Mutating a nanobody against an RPN2_C domain-containing protein

The target is an RPN2_C domain-containing protein from Rhabditida, or possibly one domain of it: MRDCLYQDDAVTGEAAGLAMGLVMVGGMQTEAYQEMVQYVCDTQHDKIQRGLRTGIALLAYGQQEEAEKLIAPLLEHKSNSVLRSTAVCMLAMAYAGSGKADVVRRLLAKVAADPNQDVKRFAVIAIGFVLSKLVYFQ

The starting binder is a nanobody of 117 residues: QVQLVESGGGLVQPGGSLRLSCAASRSIFETYPVGWYRQAPGKERESVASHVPPFLNLYADSVKGRFTISRDNAKNTVYLQMNSLKPEDTAVYYCTTDDDDGPELSWGQGTQVTVSS

Computed backbone of the complex, before any changes:
């Protein structure tokens, strides 16, 4: 999977990034995390970036507070919106279905104040993941 | 008020190299991203590079492949190695924390980098 990722081909790289996240879901493996985060920032391909962002987020799946060590340095990064959007996606996965109000408030602050439209978009989606199972349609 | 201290600027020919230093307190060095910014006369300050402890280094597209971040843990110092310098790199360079939740530090005086024939 790593070799496919580093070929820097948009279609193959997107699938490899996502697959690495799925294979390691909830595992929070440090070496894989560090490599994926570096490449999500380095790649020129939007599709690879999309796959990697999702894959990185899946590493944090269900980990809640244990994921905060990885999220905190990225979430409020001043100059790099790719890091902030990745951190938002990690919050979505780490707290998926938890309904934790403090996490929702943090995401709402991103929706209100982040200068980057993609970070705002991901924050709206992340609220949906955190509130999943608690949202009753009726 | 704890500040980050930048140094190492100078005058250099196009294609030359310089290494900038950003000295920090241990707590800042270990905790917060450290960003390099630059401001040319009459322009807005722009991000050039960022170090996210302990491993991640990020670069603006305009400097990728030419600038490299390194660190010295014993000296609590982040370095910016600038190679293949161009006249467009002429600016005052600053370092500060690159985190919106970190301590709000005053900008230092900066260090002048001039790339000229």
């Amino acid at each position: 999977m790593r070799d496919c990722l580093y070929q820097d081909d948009a279609v193959t790289g997107e699938a490899a990034g996502l697959a690495m996240g799925l294979v390691m879901v909830g595992g929070m493996q440090t070496e894989a995390y560090q490599e994926m985060v570096q490449y999500v920032c380095d790649t020129q391909h939007d599709k690879i970036q999309r796959g990697l962002r999702t894959g990185i987020a899946l590493l944090a799946y269900g980990q809640q507070e244990e994921a905060e060590k990885l999220i905190a340095p990225l979430l409020e990064h001043k100059s790099n919106s790719v890091l902030r959007s990745t951190a938002v996606c990690m919050l979505a996965m780490a707290y998926a279905g938890s309904g934790k109000a403090d996490v929702v408030r943090r995401l709402l602050a991103k929706v209100a104040a982040d200068p980057n439209q993609d970070v705002k978009r991901f924050a709206v989606i992340a609220i949906g993941f955190v509130l999943s199972k608690l949202v009753y349609f009726q | 008020q704890v500040q980050l201290v930048e140094s190492g600027g100078g005058l250099v020919q196009p294609g030359g190299s310089l290494r900038l230093s950003c000295a920090a307190s241990r707590s800042i060095f270990e905790t917060y991203p450290v960003g390099w910014y630059r401001q040319a006369p009459g322009k807005e300050r722009e991000s050039v590079a960022s170090h996210v402890p302990p491993f991640l280094n990020l670069y603006a597209d305009s400097v990728k492949g030419r600038f490299t971040i390194s660190r010295d843990n014993a000296k609590n110092t982040v370095y910016l190695q600038m190679n293949s310098l161009k006249p467009e790199d002429t600016a005052v360079y600053y370092c500060t924390t690159d985190d919106d939740d970190g301590p709000e530090l005053s900008w230092g005086q900066g260090t002048q980098v001039t790339v000229s024939s």

Residues are numbered sequentially along each chain, not by an antibody scheme. The site is mostly helical, with target Y33, Q34, V37, Q38 and C41 along one stretch and P73, E76 and L83 nearby. A target loop adds H77, K78 and S79. At the start, the binder's CDR2 loop lies against the helices, CDR1 touches target H77, and an acidic CDR3 runs along target E76 to S79.

All structures and binding outcomes here are computational predictions, not measured results. Each variant is made from, and compared with, the best design so far, called the parent sequence.

In the modelled complex, the L58→S variant binds less favorably than the parent sequence. Binder L58, in CDR2, rests against target C41 and L83, both nonpolar. With serine, the model cannot place the binder reliably, so there are no new contacts to read. A small polar side chain probably leaves that patch poorly covered.

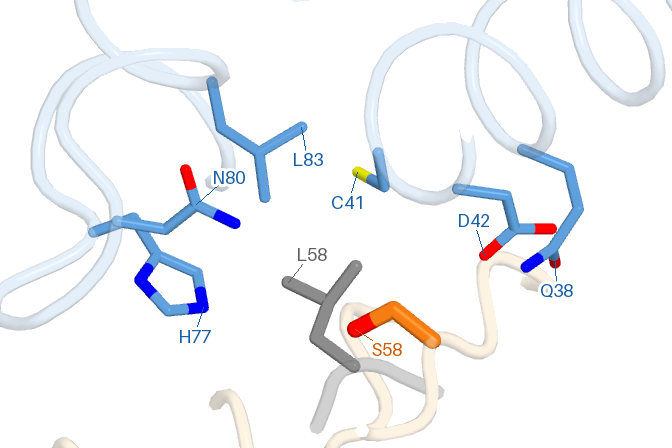
L58→S, with the old side chain in gray, the new one in orange, and target residues including C41 and L83 in blue. Only one of the repeated predictions is pictured each time, with dashes for its possible hydrogen bonds; the description keeps to bonds found in a majority of the models.

The predicted interface for P33→K is likely worse than that of the parent sequence. Binder P33, in CDR1, lays its compact ring against target H77. The lysine variant has no dependable binding geometry, and a long, charged side chain may simply fit badly there.

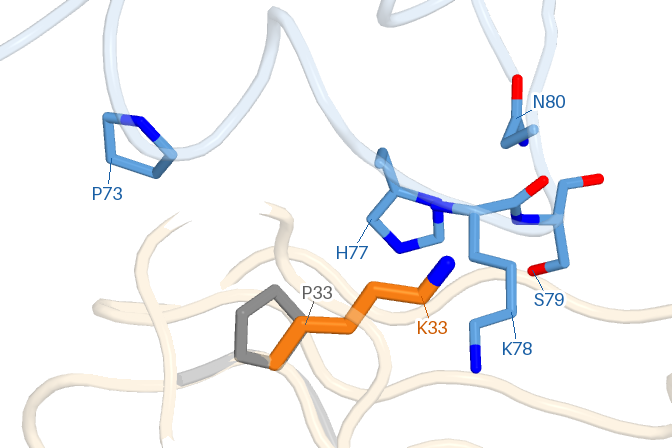
P33→K laid onto the parent's pose, near target P73, H77 and K78.

According to the model, L56→M + N57→W + D101→H likely diminishes binding. In the parent, binder L56 contacts target V37, Q38 and L83, binder N57 grazes target Q38, and binder D101 sits against the like-charged target E76. Removing that repulsion could help in principle, but the variant's placement is uncertain, and the three effects cannot be separated.

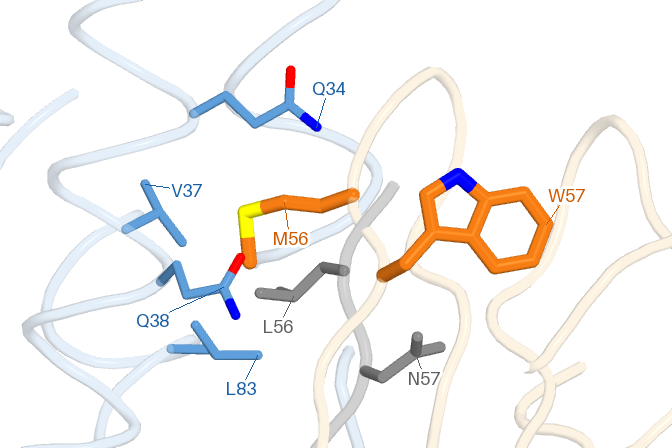
L56→M + N57→W beside target Q34, V37, Q38 and L83.

L58→I + D98→P + D100→S is predicted to reduce affinity. Binder L58 covers target C41 and L83, while binder D98 hydrogen-bonds to target K78 and S79, and binder D100 pairs its backbone with that of target E76. No reliable complex emerges for the variant. Proline lacks both aspartate's carboxylate and a backbone NH, which could matter, although any of the mutations may be responsible.

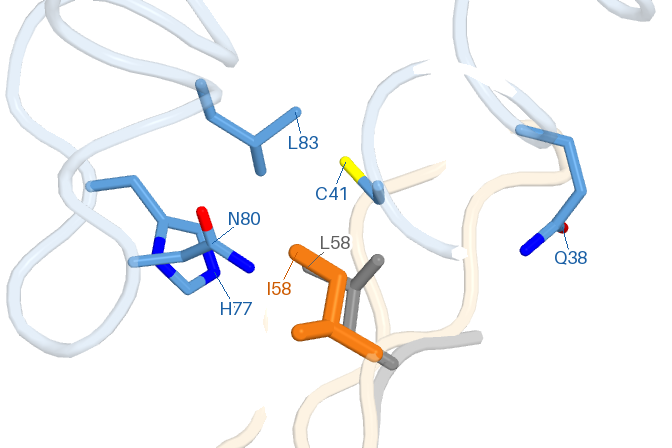
L58→I laid onto the parent's pose, near target Q38, C41 and L83.

Modelled with the target, the L58→A variant binds less favorably than the parent sequence. Its bound position is unresolved, but alanine is probably too short to reach target C41 and L83 as leucine does. This suggests that polarity was not serine's only problem.

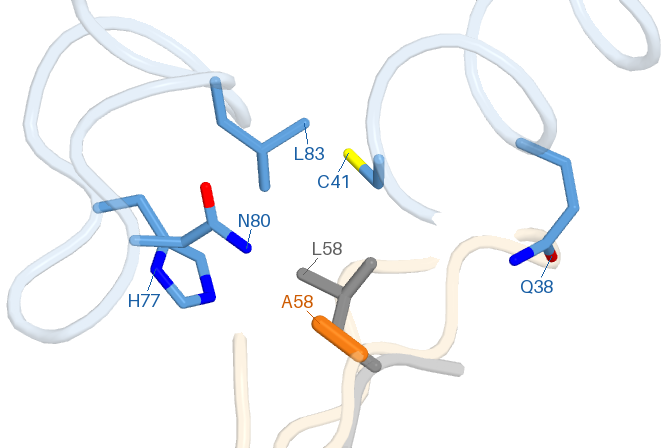
L58→A laid onto the parent's pose, near target C41, N80 and L83.

The computed interface for V52→I is likely far better than that of the parent sequence. In CDR2, binder V52 touches target P73, whereas isoleucine, one carbon larger, reaches target L74 too. The whole binder also shifts. Its P54 and F55 gain contact with target L70, and its L56 with target Y33. In exchange, binder S50 loses its hydrogen bond to target H77, and binder F55 and L56 leave target Q34 and L83, respectively. The gain plausibly comes from better hydrophobic packing across CDR2. This variant becomes the parent sequence.

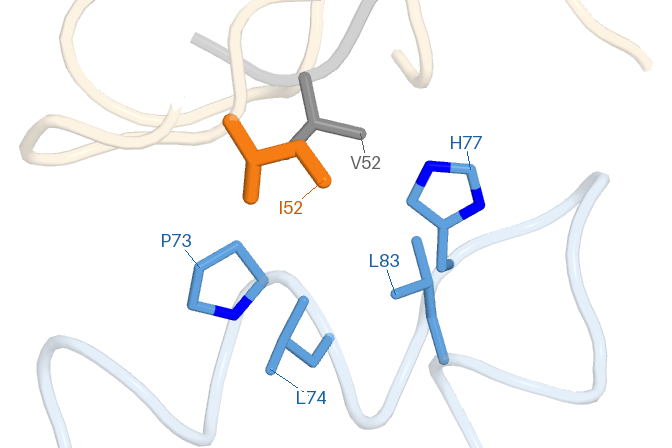
V52→I among target P73, L74, H77 and L83.

The model indicates that L58→F likely diminishes binding greatly. In the shifted parent, binder L58 lies against target V37 and Q38. Phenylalanine is also hydrophobic, yet gives no trustworthy arrangement, so its broad, rigid ring may not fit this helical surface.

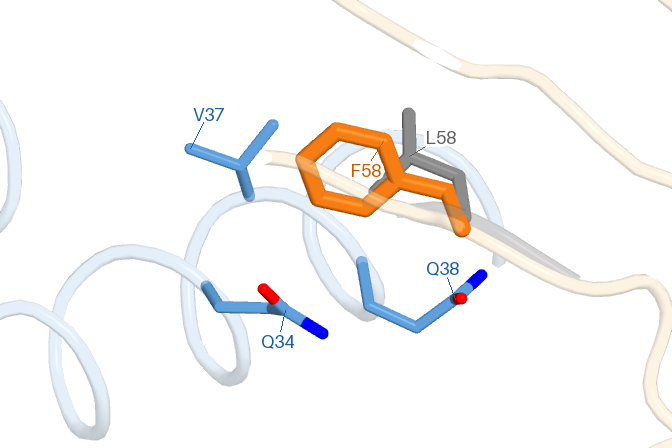
L58→F laid onto the parent's pose, near target Q34, V37 and Q38.

P33→F + N57→T + L58→V is expected to reduce affinity sharply. Binder P33 now touches target P73 as well as H77, the backbone of binder N57 bonds to target Q34, and binder L58 covers target V37 and Q38. The variant cannot be placed with confidence. It alters contacts on both parts of the site, so no single mutation can be blamed.

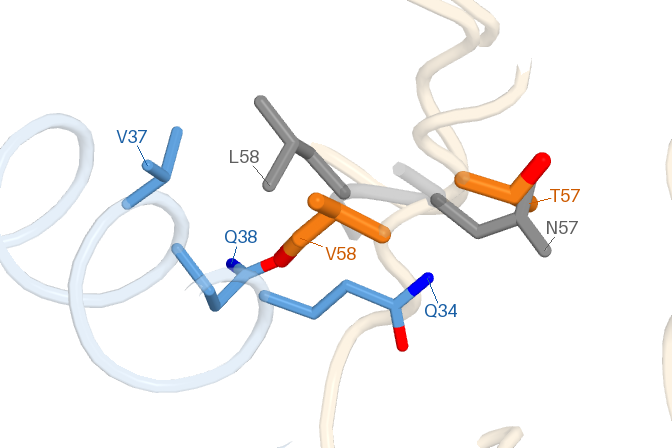
N57→T + L58→V beside target Q34, V37 and Q38.

In the modelled complex, L58→S, now made alongside binder I52, binds far less favorably than the parent sequence. Again no clear pose results, and serine presumably cannot replace leucine's packing against target V37 and Q38. The larger drop may just reflect a better parent with more to lose.

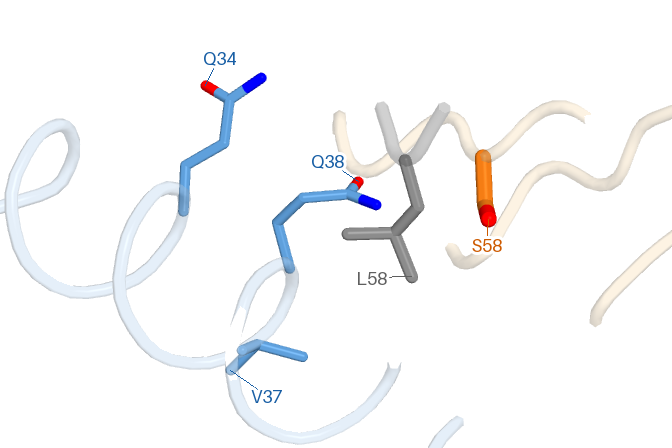
L58→S beside target Q34, V37 and Q38.

For P33→E, the predicted interface is likely worse than the parent's. Glutamate keeps contact with target H77 and adds a hydrogen bond to it, but gives up proline's contact with target P73. Binder D98 also loses its bond to the backbone of target K78. The new hydrogen bond apparently does not repay these losses and the cost of drawing a charge out of water.

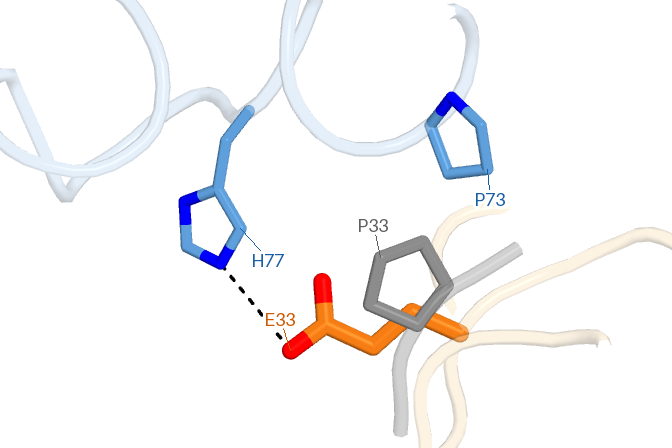
P33→E beside target P73 and H77.

By the model's account, P33→S + I52→H + D98→W likely weakens binding a great deal. In the parent, binder P33 and I52 together cover target P73, L74 and H77, and binder D98 bonds to the backbone of target K78. The variant finds no convincing placement. More polar side chains on the packing surface and a bulky ring in place of aspartate could each contribute.

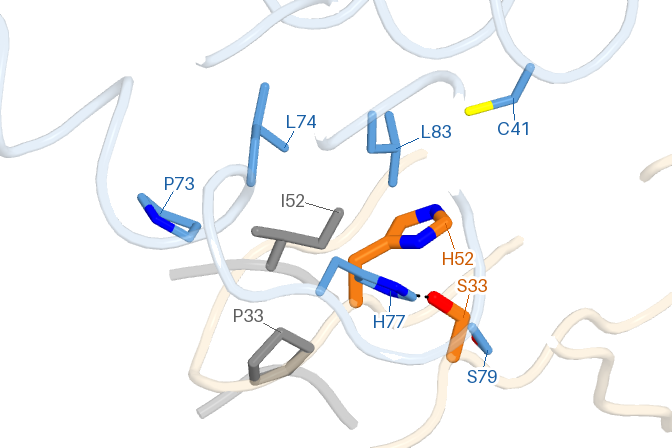
P33→S + I52→H near target P73, L74 and H77.

Y59→W + G102→T + E104→G is predicted to enhance affinity. Binder positions 59 and 102 keep their backbone hydrogen bonds to target Q38 and K78, respectively. Binder E104 only brushes target K78, but glycine there makes a backbone bond to it. Binder D98 gains one too, and binder I52 gains contact with target H77. Glycine's flexibility may let CDR3 settle around the lysine, though no variant isolates that effect. All three mutations pass into the parent sequence.

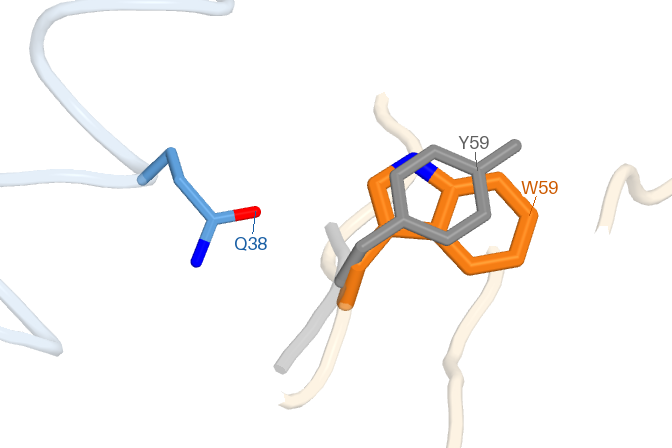
Y59→W beside target Q38.

In the computed complex, the D99→T variant binds less favorably than the parent sequence. Binder position 99 keeps its backbone bond to target K78, but its neighbor D98 loses the one it just gained. The branched threonine may alter the shape of CDR3.

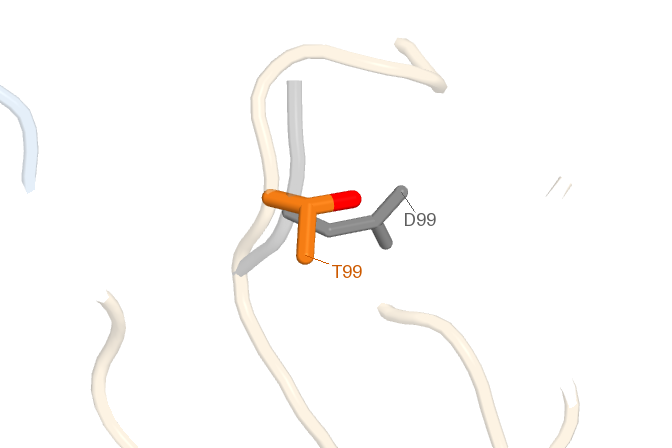
D99→T, with no target residue close enough to be drawn.

The modelled interface for P53→I + N57→T + L58→M is likely far worse than the parent's. Binder P53 only skims target K69 and P73, binder N57 bonds through its backbone to target Q34, and binder L58 here contacts target V37, Q38 and L83. The variant's geometry is uncertain. Losing proline might loosen CDR2, and methionine might pack differently from leucine, but neither is tested alone.

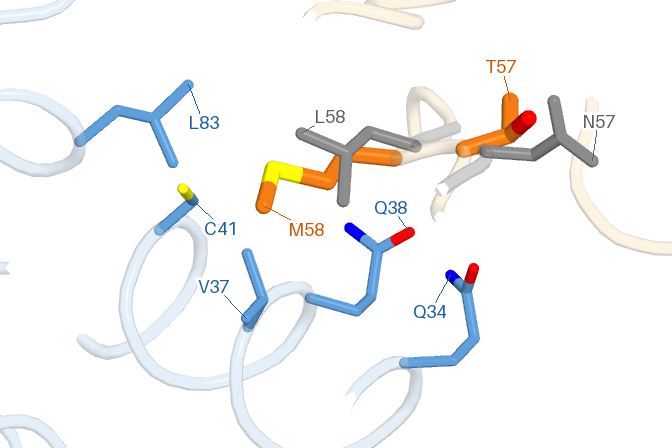
N57→T + L58→M laid onto the parent's pose, near target Q34, V37, Q38 and L83.

The model suggests that D99→R likely diminishes binding. Arginine keeps the backbone bond to target K78, so the contacts do not explain the result. Both replacements of binder D99 remove a negative charge from a loop that binds a lysine, which is one possible common cause.

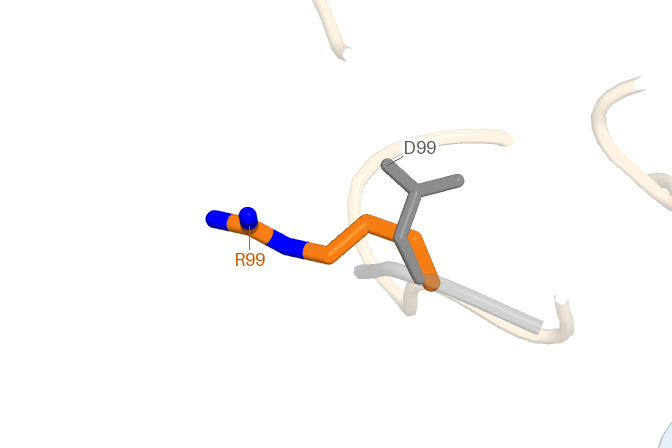
D99→R, with no target residue near enough to show.

L58→Y is computed to be a strongly affinity-reducing change. Leucine fits against target V37, Q38 and L83, while tyrosine leaves the binder without a well-defined pose. Taken with phenylalanine, serine and alanine, this suggests that binder position 58 is sensitive to size and shape as well as hydrophobicity.

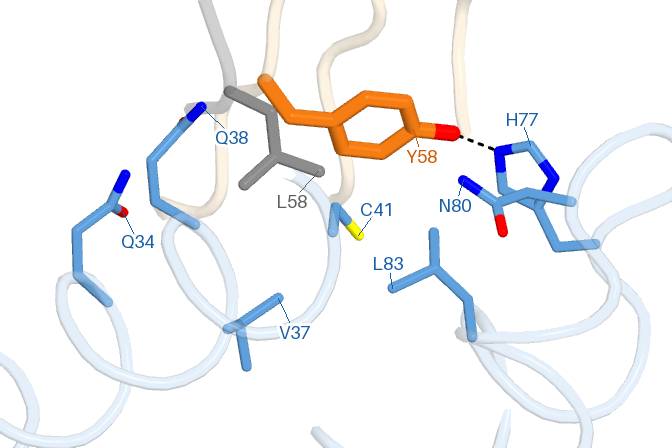
L58→Y near target V37, Q38, C41 and L83.

Modelled against the target, the L105→T variant binds less favorably than the parent sequence. Binder L105, in CDR3, lightly touches target K78 and S79. Threonine makes no lasting contact, and binder G104 loses its backbone bond to target K78. The leucine may help hold its neighbor in position.

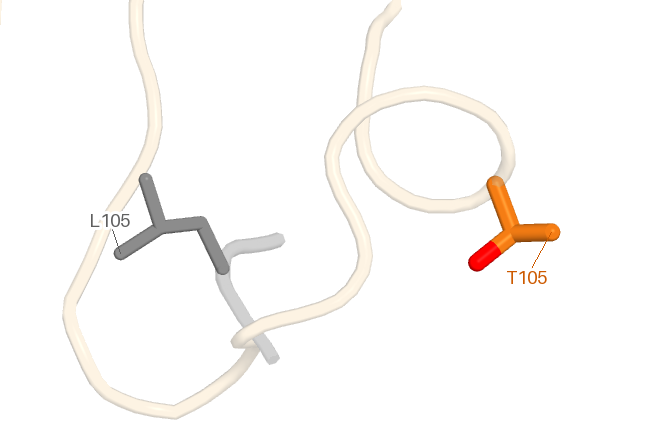
L105→T, with the old binder laid onto the new pose and no target residue close enough to be drawn.

The predicted interface for F29→S is likely better than that of the parent sequence. Neither residue at this CDR1 position makes steady contact with the target, so the effect appears indirect. Binder Y37, in the framework, gains a hydrogen bond to target S79, and binder L105 now packs against that serine. Binder D100 gains a backbone bond to target K78, while binder D98 and D99 lose theirs. The contacts do not show how the mutation causes this rearrangement. It is carried forward.

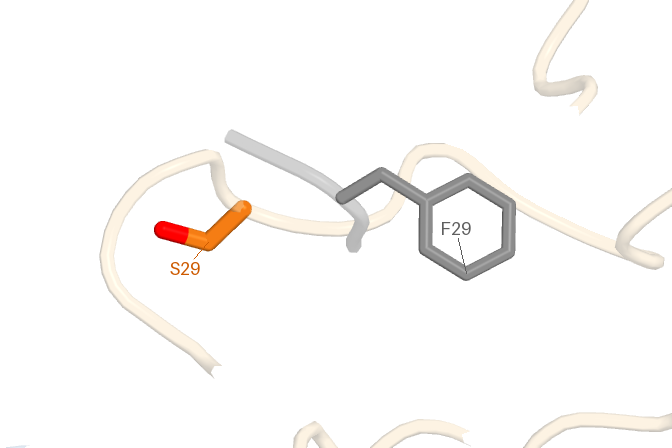
F29→S, with the old binder laid onto the new pose and no target residue near enough to show.

The best design overall is F29→S + V52→I + Y59→W + G102→T + E104→G. It has a confidently modelled interface and is predicted to bind far better than the starting nanobody.

Its sequence is: QVQLVESGGGLVQPGGSLRLSCAASRSISETYPVGWYRQAPGKERESVASHIPPFLNLWADSVKGRFTISRDNAKNTVYLQMNSLKPEDTAVYYCTTDDDDTPGLSWGQGTQVTVSS

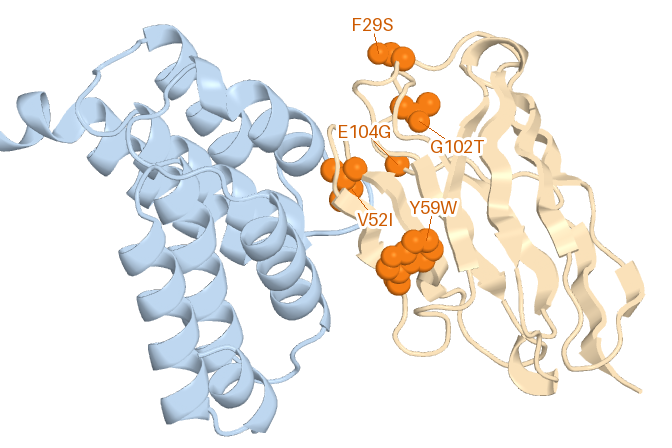
The whole final complex, with the target in pale blue, the binder in pale orange, and side chains that differ from the start as orange spheres.

Against this target, the predictions favor a closely fitted hydrophobic CDR2. Isoleucine at binder position 52, covering target P73, L74 and H77, is the clearest single gain. Binder P54, F55 and L56 spread over target L70, T30, Y33, Q34 and V37, although none is varied alone. Binder position 58 favors leucine against target V37 and Q38, and binder position 33 favors compact proline against target P73 and H77.

Polar contacts surround this packing. The backbones of binder N57 and W59 bond to target Q34 and Q38, binder Y37 bonds to target S79, and binder K64 forms a salt bridge with target D42, which also lies near the like-charged binder D61. CDR3 holds target K78 through the binder's D98 side chain and the backbones of its D100, T102 and G104. In the binder, the predictions favor keeping D99 and L105, placing serine at 29, and taking W59, T102 and G104 as a set.

They disfavor small or aromatic side chains at binder position 58, lysine or glutamate at 33, threonine or arginine at 99, and threonine at 105. The other rejected mutations appear only in combinations, so their individual effects remain unknown.